# Designing a minibinder against a deazaflavin-dependent oxidoreductase

A binder at this site has to cover a methionine-rich, largely nonpolar surface while accommodating the arginines and exposed backbone around it. The target was a nitroreductase family deazaflavin-dependent oxidoreductase from Actinomycetota, and the binder was a helical, 93-residue minibinder. None of these binders was made or assayed; structures and binding effects alike were computed.

Target sequence: MSMPDGMLRTMGKLNVPVYRLTRGRVMGKVGHAPVLLLTSIGRRSGQPRTAPVVFLADGANVIVIGSNAGNVREPAWSHNLKANVDAEVEIGSDRRLVSARVADGEERAELWRKMNAQYAGFDDYDERTSRDIAVFVLEPR

Starting binder: ESKEAKKLNKYFAKDGKKLVKEIEKEKGKAGSSEKKEAKVDKKIDKLDKLFEKVAKKLAKIKAKKSKNKRQGKADYLFFALMLLNAPDIKAFQ

This is the structural model for those sequences.
């Protein structure tokens, strides 16, 4: 299952500018799930890369899941965060420096459950596939 | 890629780009901030409705290929996430 190639190109050119121009009023949520802009450091290029990502606020932490909407491939930012934990999040117009860590064990299970409560689309993943998806805790730095 | 999807993408790219430029132009104008904010807000609302309309139409196109109505709804949610996580060629470097 895939989105048309032309639409992917169009969205890739519009998504970040639209979010920033509107301070998150457009593309600021999917259903009930809020969206941030995540800037990670490109694993190969060393250059900043920005993408919109669904998130869960968890106290001072921001939770993101390395799912690419059911795509087989892990998103580029997930690979980037694993290679370099330094990142920046923009929530609306609020920018924060963060450090990424991967949740495991009971913490991961709890955060996965909380994210599913906010955005039910994750319920469509089979259980084996969902266990392989990284759950990142983005801590203030 | 279907003829319907190509038409929708052309519409989205054209109108999306136009609205972005209009919002940028309005934000850049000198003048009353209250009046300027109201015009900007109206154009932002139009842009939001464009994104929603495109997402719904793409979900409908995908649902026509599915025999299961529940699968069609799941595809719409996947499409909405794909719009948020659409790849940028430069972002994969």
């Amino acid at each position: 299952m895939s989105m048309p190639d032309g639409m992917l190109r169009t969205m890739g050119k519009l998504n970040v500018p639209v979010y920033r121009l509107t301070r998150g009023r457009v593309m600021g949520k999917v259903g009930h799930a809020p969206v941030l802009l995540l800037t990670s450091i490109g694993r190969r290029s060393g250059q900043p890369r920005t993408a919109p990502v669904v998130f869960l606020a968890d106290g001072a932490n921001v939770i993101v899941i390395g799912s690419n909407a059911g795509n087989v491939r892990e998103p580029a930012w997930s690979h980037n965060l694993k290679a370099n934990v330094d990142a920046e999040v923009e929530i609306g117009s609020d920018r924060r420096l963060v450090s990424a860590r991967v949740a495991d064990g009971e913490e991961r299970a709890e955060l996965w459950r909380k994210m599913n409560a906010q955005y039910a689309g994750f319920d469509d993943y089979d259980e084996r596939t969902s266990r392989d998806i990284a759950v990142f805790v983005l801590e203030p730095r | 890629e279907s003829k319907e999807a190509k038409k929708l993408n052309k519409y989205f790219a054209k109108d999306g780009k136009k609205l972005v430029k209009e919002i940028e132009k309005e934000k850049g104008k000198a003048g009353s901030s209250e009046k300027k904010e109201a015009k900007v807000d109206k154009k932002i609302d139009k842009l939001d409705k464009l994104f929603e309309k495109v997402a719904k139409k793409l979900a409908k196109i995908k649902a026509k290929k599915s025999k299961n109505k529940r699968q069609g709804k799941a595809d719409y949610l996947f499409f909405a996430l794909m719009l948020l996580n659409a790849p940028d060629i430069k972002a994969f470097q």

A script chose the mutations and applied them to the best design so far, the incumbent. Mutated residues always belong to the binder, and the residues they contact belong to the target.

## The methionine-rich patch and N-terminus

The first variant combined E1H and L83F. Binder Glu1 had touched target Pro4 and hydrogen-bonded to the backbone of Asp5 and Gly6, while Leu83 lay against target Met11. With these mutations, the binder was predicted to bind less readily, so the starting design stayed. Phe83 added target Met27, but the pose shifted and both His1 and binder Asn9 lacked the earlier backbone bonds, which may have outweighed the extra packing.

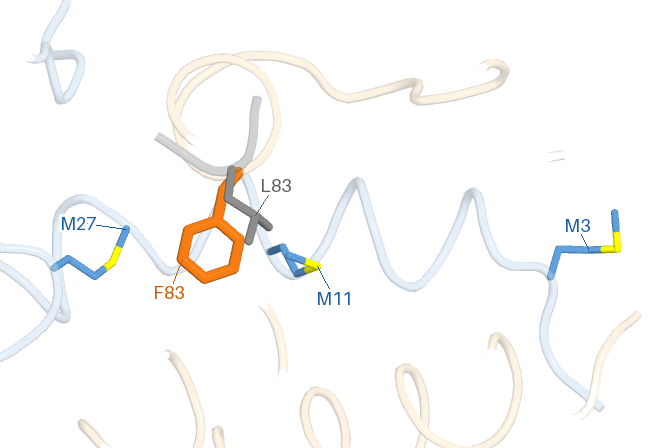
L83F beside target Met3, Met11 and Met27, with the old side chain gray, the new one orange and target residues blue. Throughout, dashed lines are the polar contacts of just the one model drawn; the text counts only contacts that most of the models share.

A80Q, L81M and L83F came together in helix 3. Ala80 had grazed target Val30, Leu81 had grazed target Val54 and Ala69, and Leu83 had rested on Met11. Predicted affinity went up, and this variant became the incumbent. In a shifted pose, Gln80 settled against Val30, and Met81 against Val30, Val54, Ala69 and Tyr119. Phe83 covered Met3 and Met11, with its backbone bonded to Asn15. Fuller coverage of the nonpolar surface probably helped, though no single mutation could be credited.

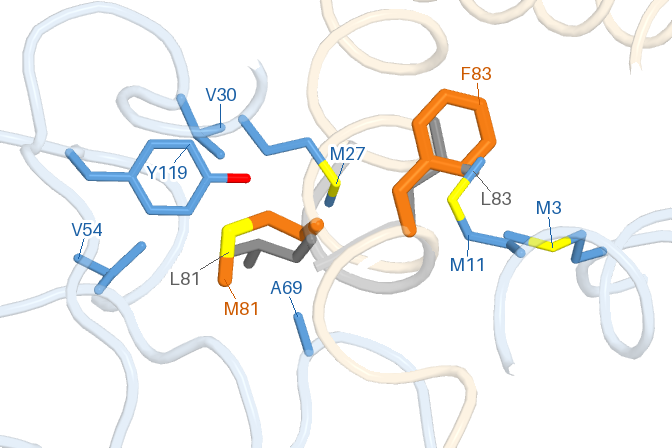
L81M and L83F with target Met3, Met11, Met27, Val30, Val54, Ala69 and Tyr119.

E1M, F78H and M82Q altered contacts with the target's N-terminus: Glu1 with Pro4 and Gly6, Phe78 with Met1, and Met82 with Met3. The modelled interaction suffered, and the variant was dropped. Gln82 bonded to the Met3 backbone, but His78 only brushed target Met1, and the binder's new Met1 touched that residue without keeping the Gly6 bond. One new hydrogen bond apparently did not repay these losses.

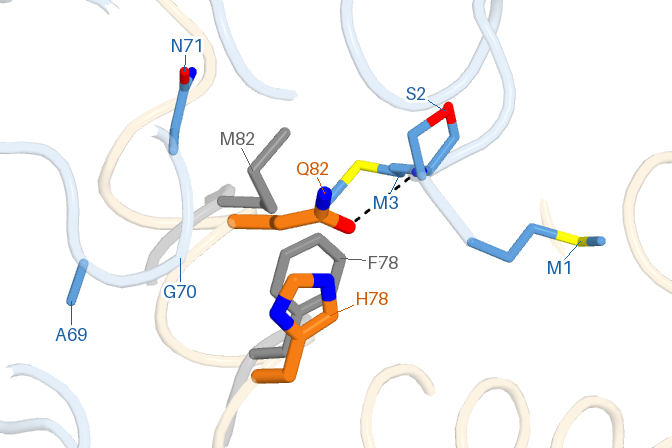
M82Q and F78H near target Met1, Ser2, Met3 and Ala69.

## The central helices and their rim

I44L and A86R replaced Ile44, which lay against target Thr22 and Arg25, and Ala86, which nestled against target Leu8 and Met11. This was likely a far poorer binder than the incumbent and was discarded. No reliable pose emerged. A long, charged arginine in a small nonpolar space is a plausible cause, but it was not separated from I44L.

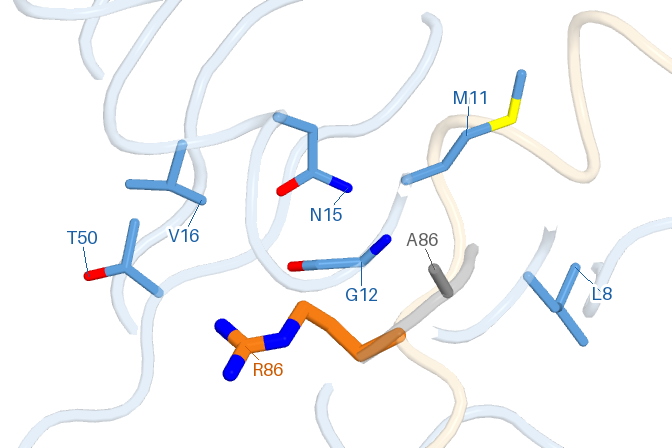
A86R with target Leu8, Met11, Gly12 and Asn15.

F78E and F92Q removed rings that had touched target Met1 and Arg73, respectively. The pair was likely an improvement and was carried forward. Glu78 had no stable contact, and Gln92 only skimmed the target loop from Asn71 to Glu74. Elsewhere, binder Leu58 gained target Met3 and Phe79 gained Met11, while other contacts lapsed. The contacts did not clearly explain the gain; polar side chains may simply suit these edge positions.

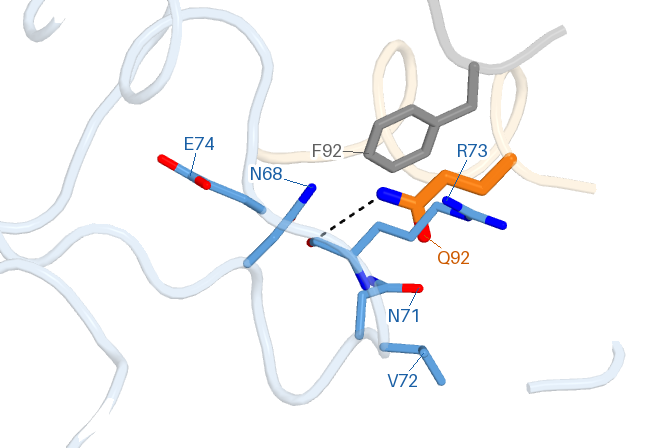
F92Q beside target Asn68, Asn71, Val72, Arg73 and Glu74.

N9F and L84F introduced two rings. Asn9 had hydrogen-bonded to target Thr10 and the Gly6 backbone. Leu84 had sat among target Met27, Val35 and Pro52, with its backbone bonded to Asn15. As a result of the mutations, computed affinity fell sharply, and the incumbent stayed. Phe84 kept those contacts and added Val30. Phe9 traded its hydrogen bonds for methionine packing, and binder Leu8 and Phe12 lost target Met7. Disturbance of helix 1, crowding at position 84, or both could have been responsible.

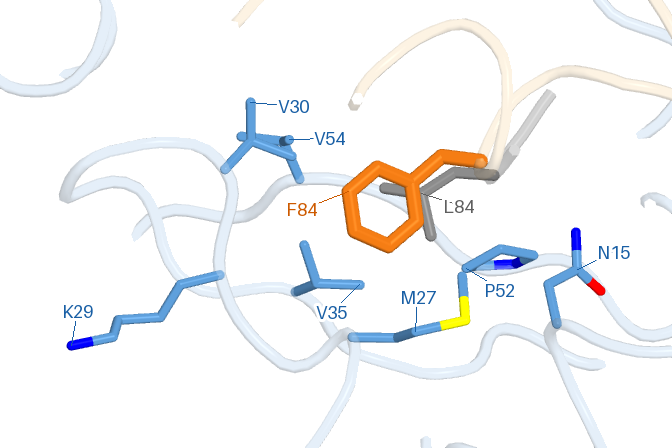
L84F among target Asn15, Met27, Val30, Val35 and Pro52.

A5S and F79Y each added a hydroxyl. Ala5 had scarcely reached target Pro4, and Phe79 had leaned on Met11. The binder was now expected to bind more readily, and it became the incumbent. Ser5 sat against Pro4, while Tyr79 lay on target Met1 and Met3 and hydrogen-bonded to the Ser2 backbone. Tyrosine offers both a ring and a polar tip, which plausibly suited a loop of methionines and open backbone, although Ser5 may have contributed too.

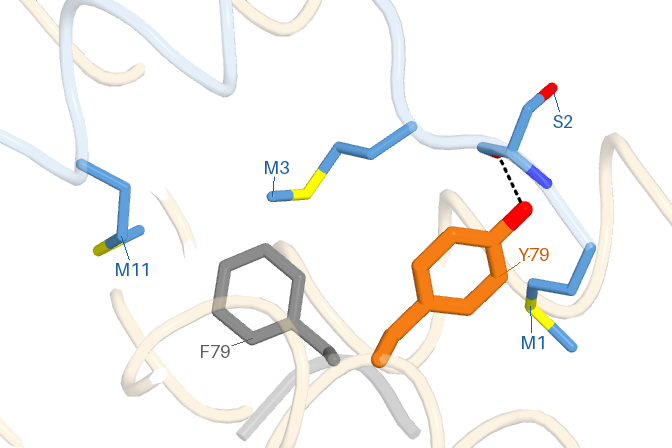
F79Y with target Met1, Ser2, Met3 and Met11.

## The flanking arginines

K43L and K90L removed two positive charges. Lys43 had no regular partner, whereas Lys90 lay along target Leu8 and Arg9, close to the arginine's like charge. Predicted affinity was flat, and neither mutation was kept. Leu43 remained out of contact, and Leu90 preserved the packing without the repulsion, suggesting that the repulsion had cost little.

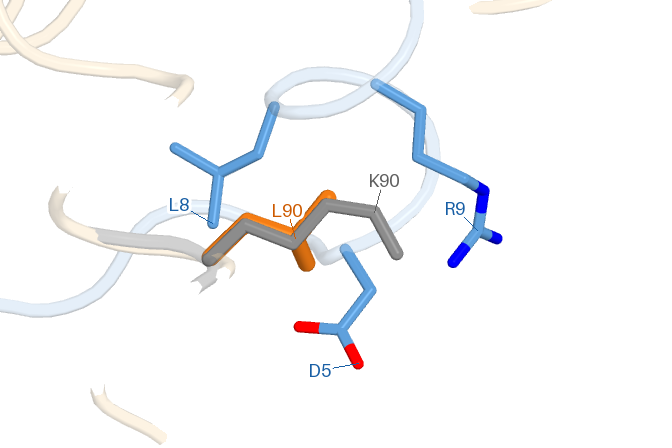
K90L near target Asp5, Leu8 and Arg9.

D45N and P87S changed Asp45, which formed a salt bridge with target Arg25, and Pro87, which rested on Gly12. The modelled interaction was essentially unaffected, and the incumbent remained. Asn45 lost the bridge, and Ser87 only grazed Gly12. Binder Asp41 also paired with Arg25, which may have made the second bridge dispensable.

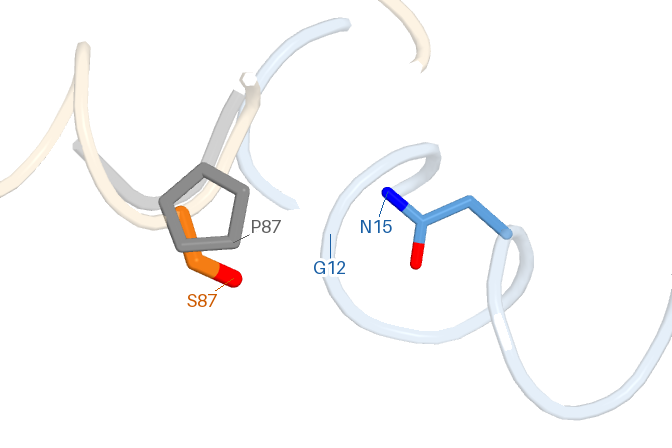
P87S beside target Gly12 and Asn15.

## The nonpolar surfaces around target Asn15

F12L, M82L and L84A were applied together. Phe12 had spanned target Met7, Thr10, Met11 and Leu14, and Met82 had covered Met1 to Met3. Leu84 had touched Val30, Val35 and Pro52 while bonding to Asn15. The variant was likely a much poorer binder than the incumbent and was set aside. Leu12 kept its partners and Leu82 touched Met3 and Ala69, but Ala84 lost Val30 and the Asn15 bond. An underfilled pocket at position 84 was one possible cause.

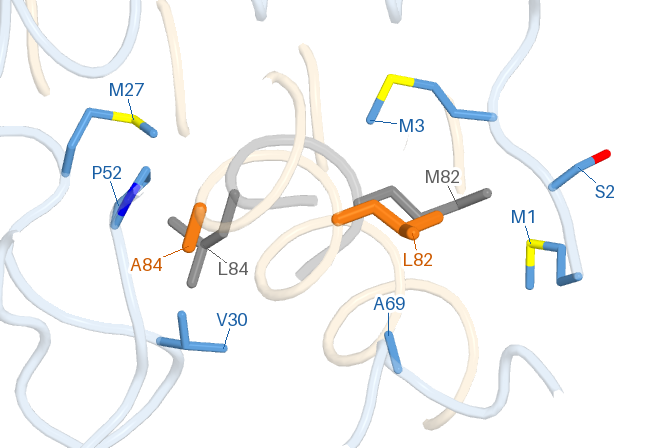
L84A and M82L with target Met1, Met3, Val30, Pro52 and Ala69.

K27D and L84T changed that same leucine along with Lys27, which had hydrogen-bonded to the backbone of target Leu21. The pair was likely a major setback and was not kept. Asp27 made no lasting contact, Thr84 lost Pro52, and the binder backbone at both 83 and 84 let go of Asn15. Short, polar threonine probably fitted the pocket poorly, and aspartate could not replace lysine as a hydrogen-bond donor.

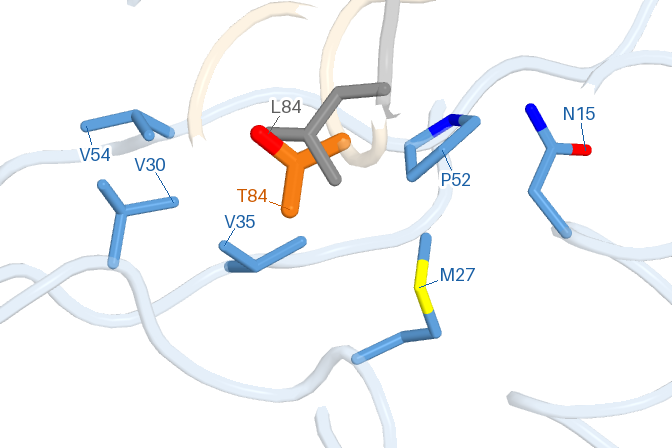
L84T among target Asn15, Val30, Val35 and Pro52.

A13L and F51M replaced Ala13, which brushed target Thr10, and Phe51, which bridged Met11, Val18, Val26 and Met27. As a result, predicted affinity decreased, and the incumbent stood. Leu13 gained nothing, Met51 lost both valines, and binder Phe12 lost target Met7. A broad ring seemed to span this patch better than a thin, flexible chain.

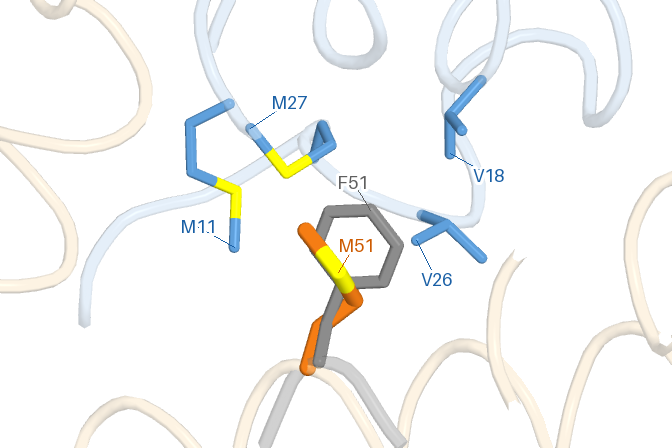
F51M with target Met11, Val18, Val26 and Met27.

## The loop around target Arg73

E78R and Q92R placed arginines at the rim. In the incumbent, Glu78 touched target Met1, and Gln92 bonded to the backbone of Arg73 and Glu74. The variant was predicted to bind far less readily and was rejected. Arg78 had no steady partner, Arg92 left the loop to graze target Leu8, and binder Leu84 lost its Asn15 bond. The lost hydrogen bonds, perhaps with repulsion from target Arg73, could account for the drop.

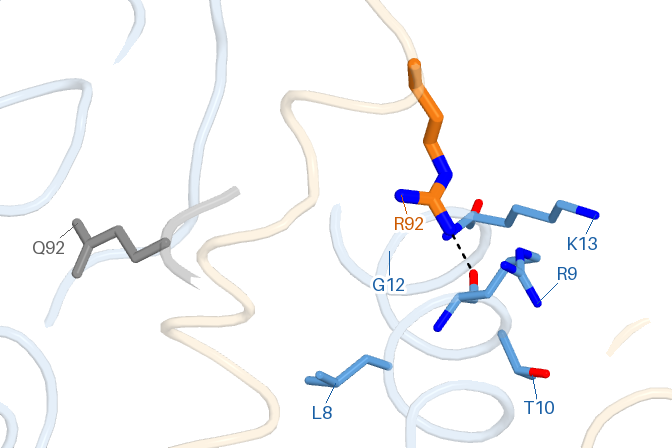
Q92R near target Leu8, Arg9 and Lys13, with the old binder laid onto the new pose.

E1H, N9S and D88E followed. Glu1 had only brushed target Pro4, Asn9 had bonded to Gly6 and Thr10, and Asp88 had touched Pro75 and bonded to the Ala76 backbone. Computed affinity stayed level, so the incumbent was retained. His1 bonded to the Met3 backbone and Ser9 to that of Met7, while Glu88 kept the Ala76 bond and reached Asn68. These gains may have offset the loss of the asparagine's bonds and of binder Gln92's bond to Glu74.

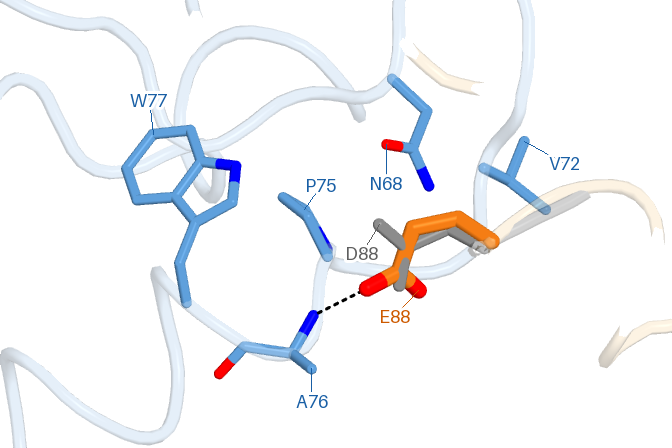
D88E beside target Asn68, Pro75, Ala76 and Trp77.

## The nonpolar face under binder helices 2 and 3

E1K, F51Y and K62M changed Glu1 near target Pro4, Phe51 on its methionine and valine patch, and Lys62 on target Met1. The predicted interaction suffered, and the variant was dropped. Lys1 had no stable contact, and Met62 moved to Pro4. Tyr51 kept the ring's contacts and bonded to Asn15, while binder Leu84 lost its own bond to that residue. The hydroxyl may have competed with the binder backbone for Asn15.

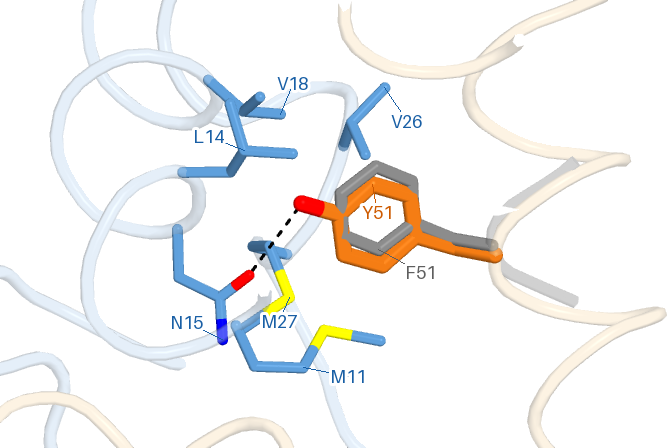
F51Y with target Met11, Asn15, Val18, Val26 and Met27.

L77Y, L84Y and D88E replaced Leu77 on target Val30, Leu84 in the pocket of Val30, Val35 and Pro52, and Asp88 beside Pro75 and Ala76. This was likely a far weaker binder than the incumbent, which stayed. The Tyr77 backbone bonded to Tyr119, and Glu88 bonded to the backbone of Ala76 and Trp77, but Tyr84 lost Val35 and Pro52. Since D88E had appeared in a neutral variant, the tyrosines were the likelier cause, with Tyr84 perhaps too large for the pocket.

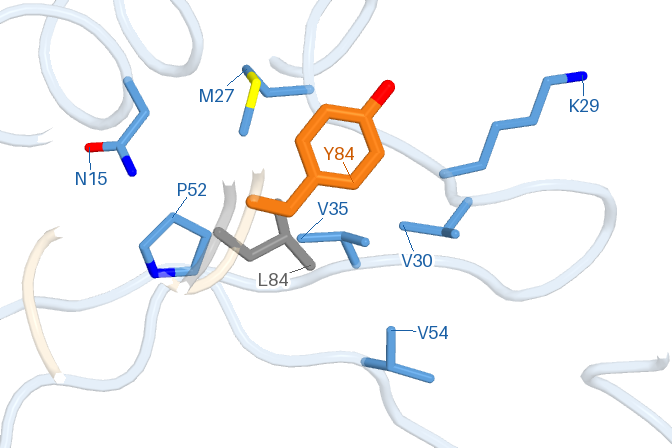
L84Y among target Asn15, Met27, Val30, Val35 and Pro52.

L47R and K62L changed Leu47, which lay against target Val18 and Val26, and Lys62, which touched Met1. The pair was likely a severe setback and was discarded. No dependable pose was available to interpret, but pressing a charge against two valines would be expected to strip away its water without offering a partner.

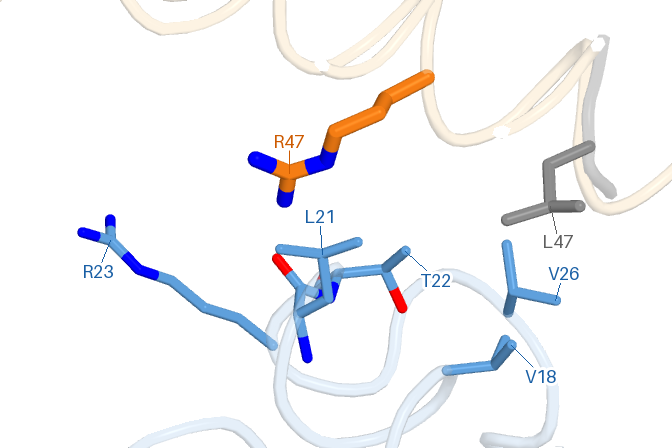
L47R near target Val18, Leu21, Thr22 and Val26, with the variant laid onto the earlier design's pose.

K27M, M81E and K90I replaced Lys27, bonded to target Leu21; Met81, against target Val30, Val54 and Tyr119; and Lys90, along target Leu8 and Arg9. With these changes, modelled affinity decreased, and none was kept. Met27 of the binder touched Leu21 without the hydrogen bond, and Ile90 retained its partners. Glu81 bonded to Tyr119 but left both valines, so a polar contact probably failed to make up for lost nonpolar burial.

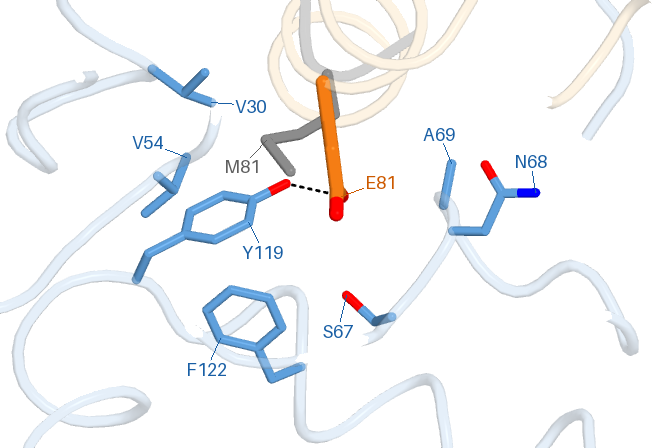
M81E with target Val30, Val54, Ala69 and Tyr119.

V54I, D75N and F83Y changed binder Val54 on target Met7, Asp75 on Met1, and Phe83 on Met3 and Met11. The variant was expected to bind much less readily and was not adopted. All three kept their partners, and Tyr83 added Met27. Binder Glu78 came near the like charge of target Asp124, and Gln92 lost its Glu74 bond. These small changes did not readily explain so large a drop; burying a hydroxyl among methionines was one possibility.

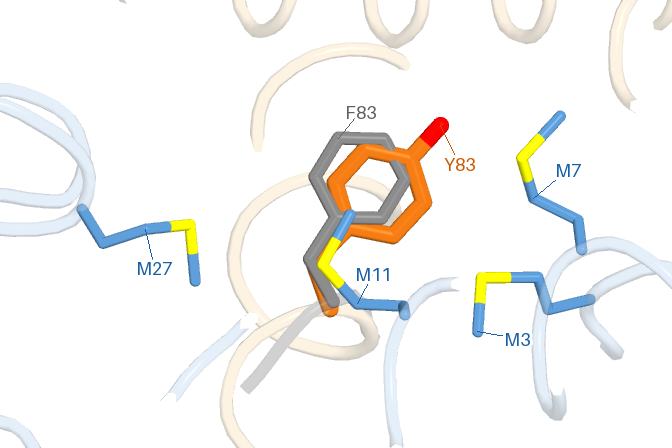
F83Y among target Met3, Met7, Met11 and Met27.

## The whole interface

The best design carried A5S, F78E, F79Y, A80Q, L81M, L83F and F92Q. It was predicted to bind far better than the start, with a confidently modelled interface.

Final binder: ESKESKKLNKYFAKDGKKLVKEIEKEKGKAGSSEKKEAKVDKKIDKLDKLFEKVAKKLAKIKAKKSKNKRQGKADYLEYQMMFLNAPDIKAQQ

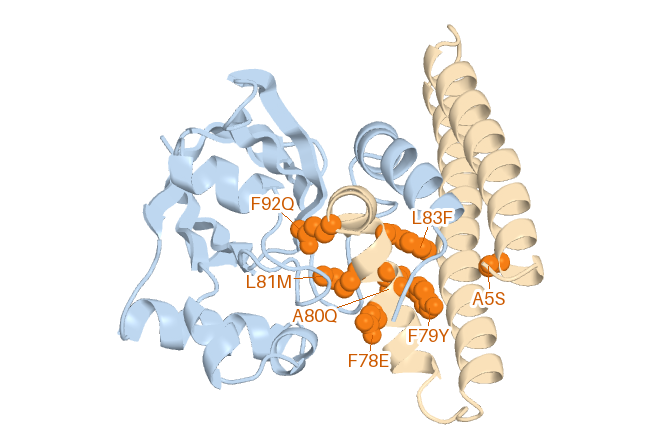
The final complex, with the target pale blue, the binder pale orange and side chains that differ from the start as orange spheres.

Because mutations always came in groups, preferences at single positions remain inferences. The predictions favored a nonpolar core on the binder: Phe12, Phe51 and Phe83 around target Met11, Leu47 against target Val18 and Val26, a flexible Met81 reaching target Val30 and Val54, and a small Ala86. Leucine appeared to suit position 84, since every variant with a smaller, polar or aromatic residue there fared far worse.

Around that core, the predictions favored hydrogen bonds from the binder backbone at 83 and 84 to target Asn15, from Tyr79 to the target's N-terminal backbone, and from Gln92 to the loop at target Arg73. Removing the binder's charge at 45 or 90 appeared to matter little. The predictions argued against charges at binder positions 47, 81 and 86, hydroxyls on the rings at 51 and 83, and the pair of arginines at 78 and 92.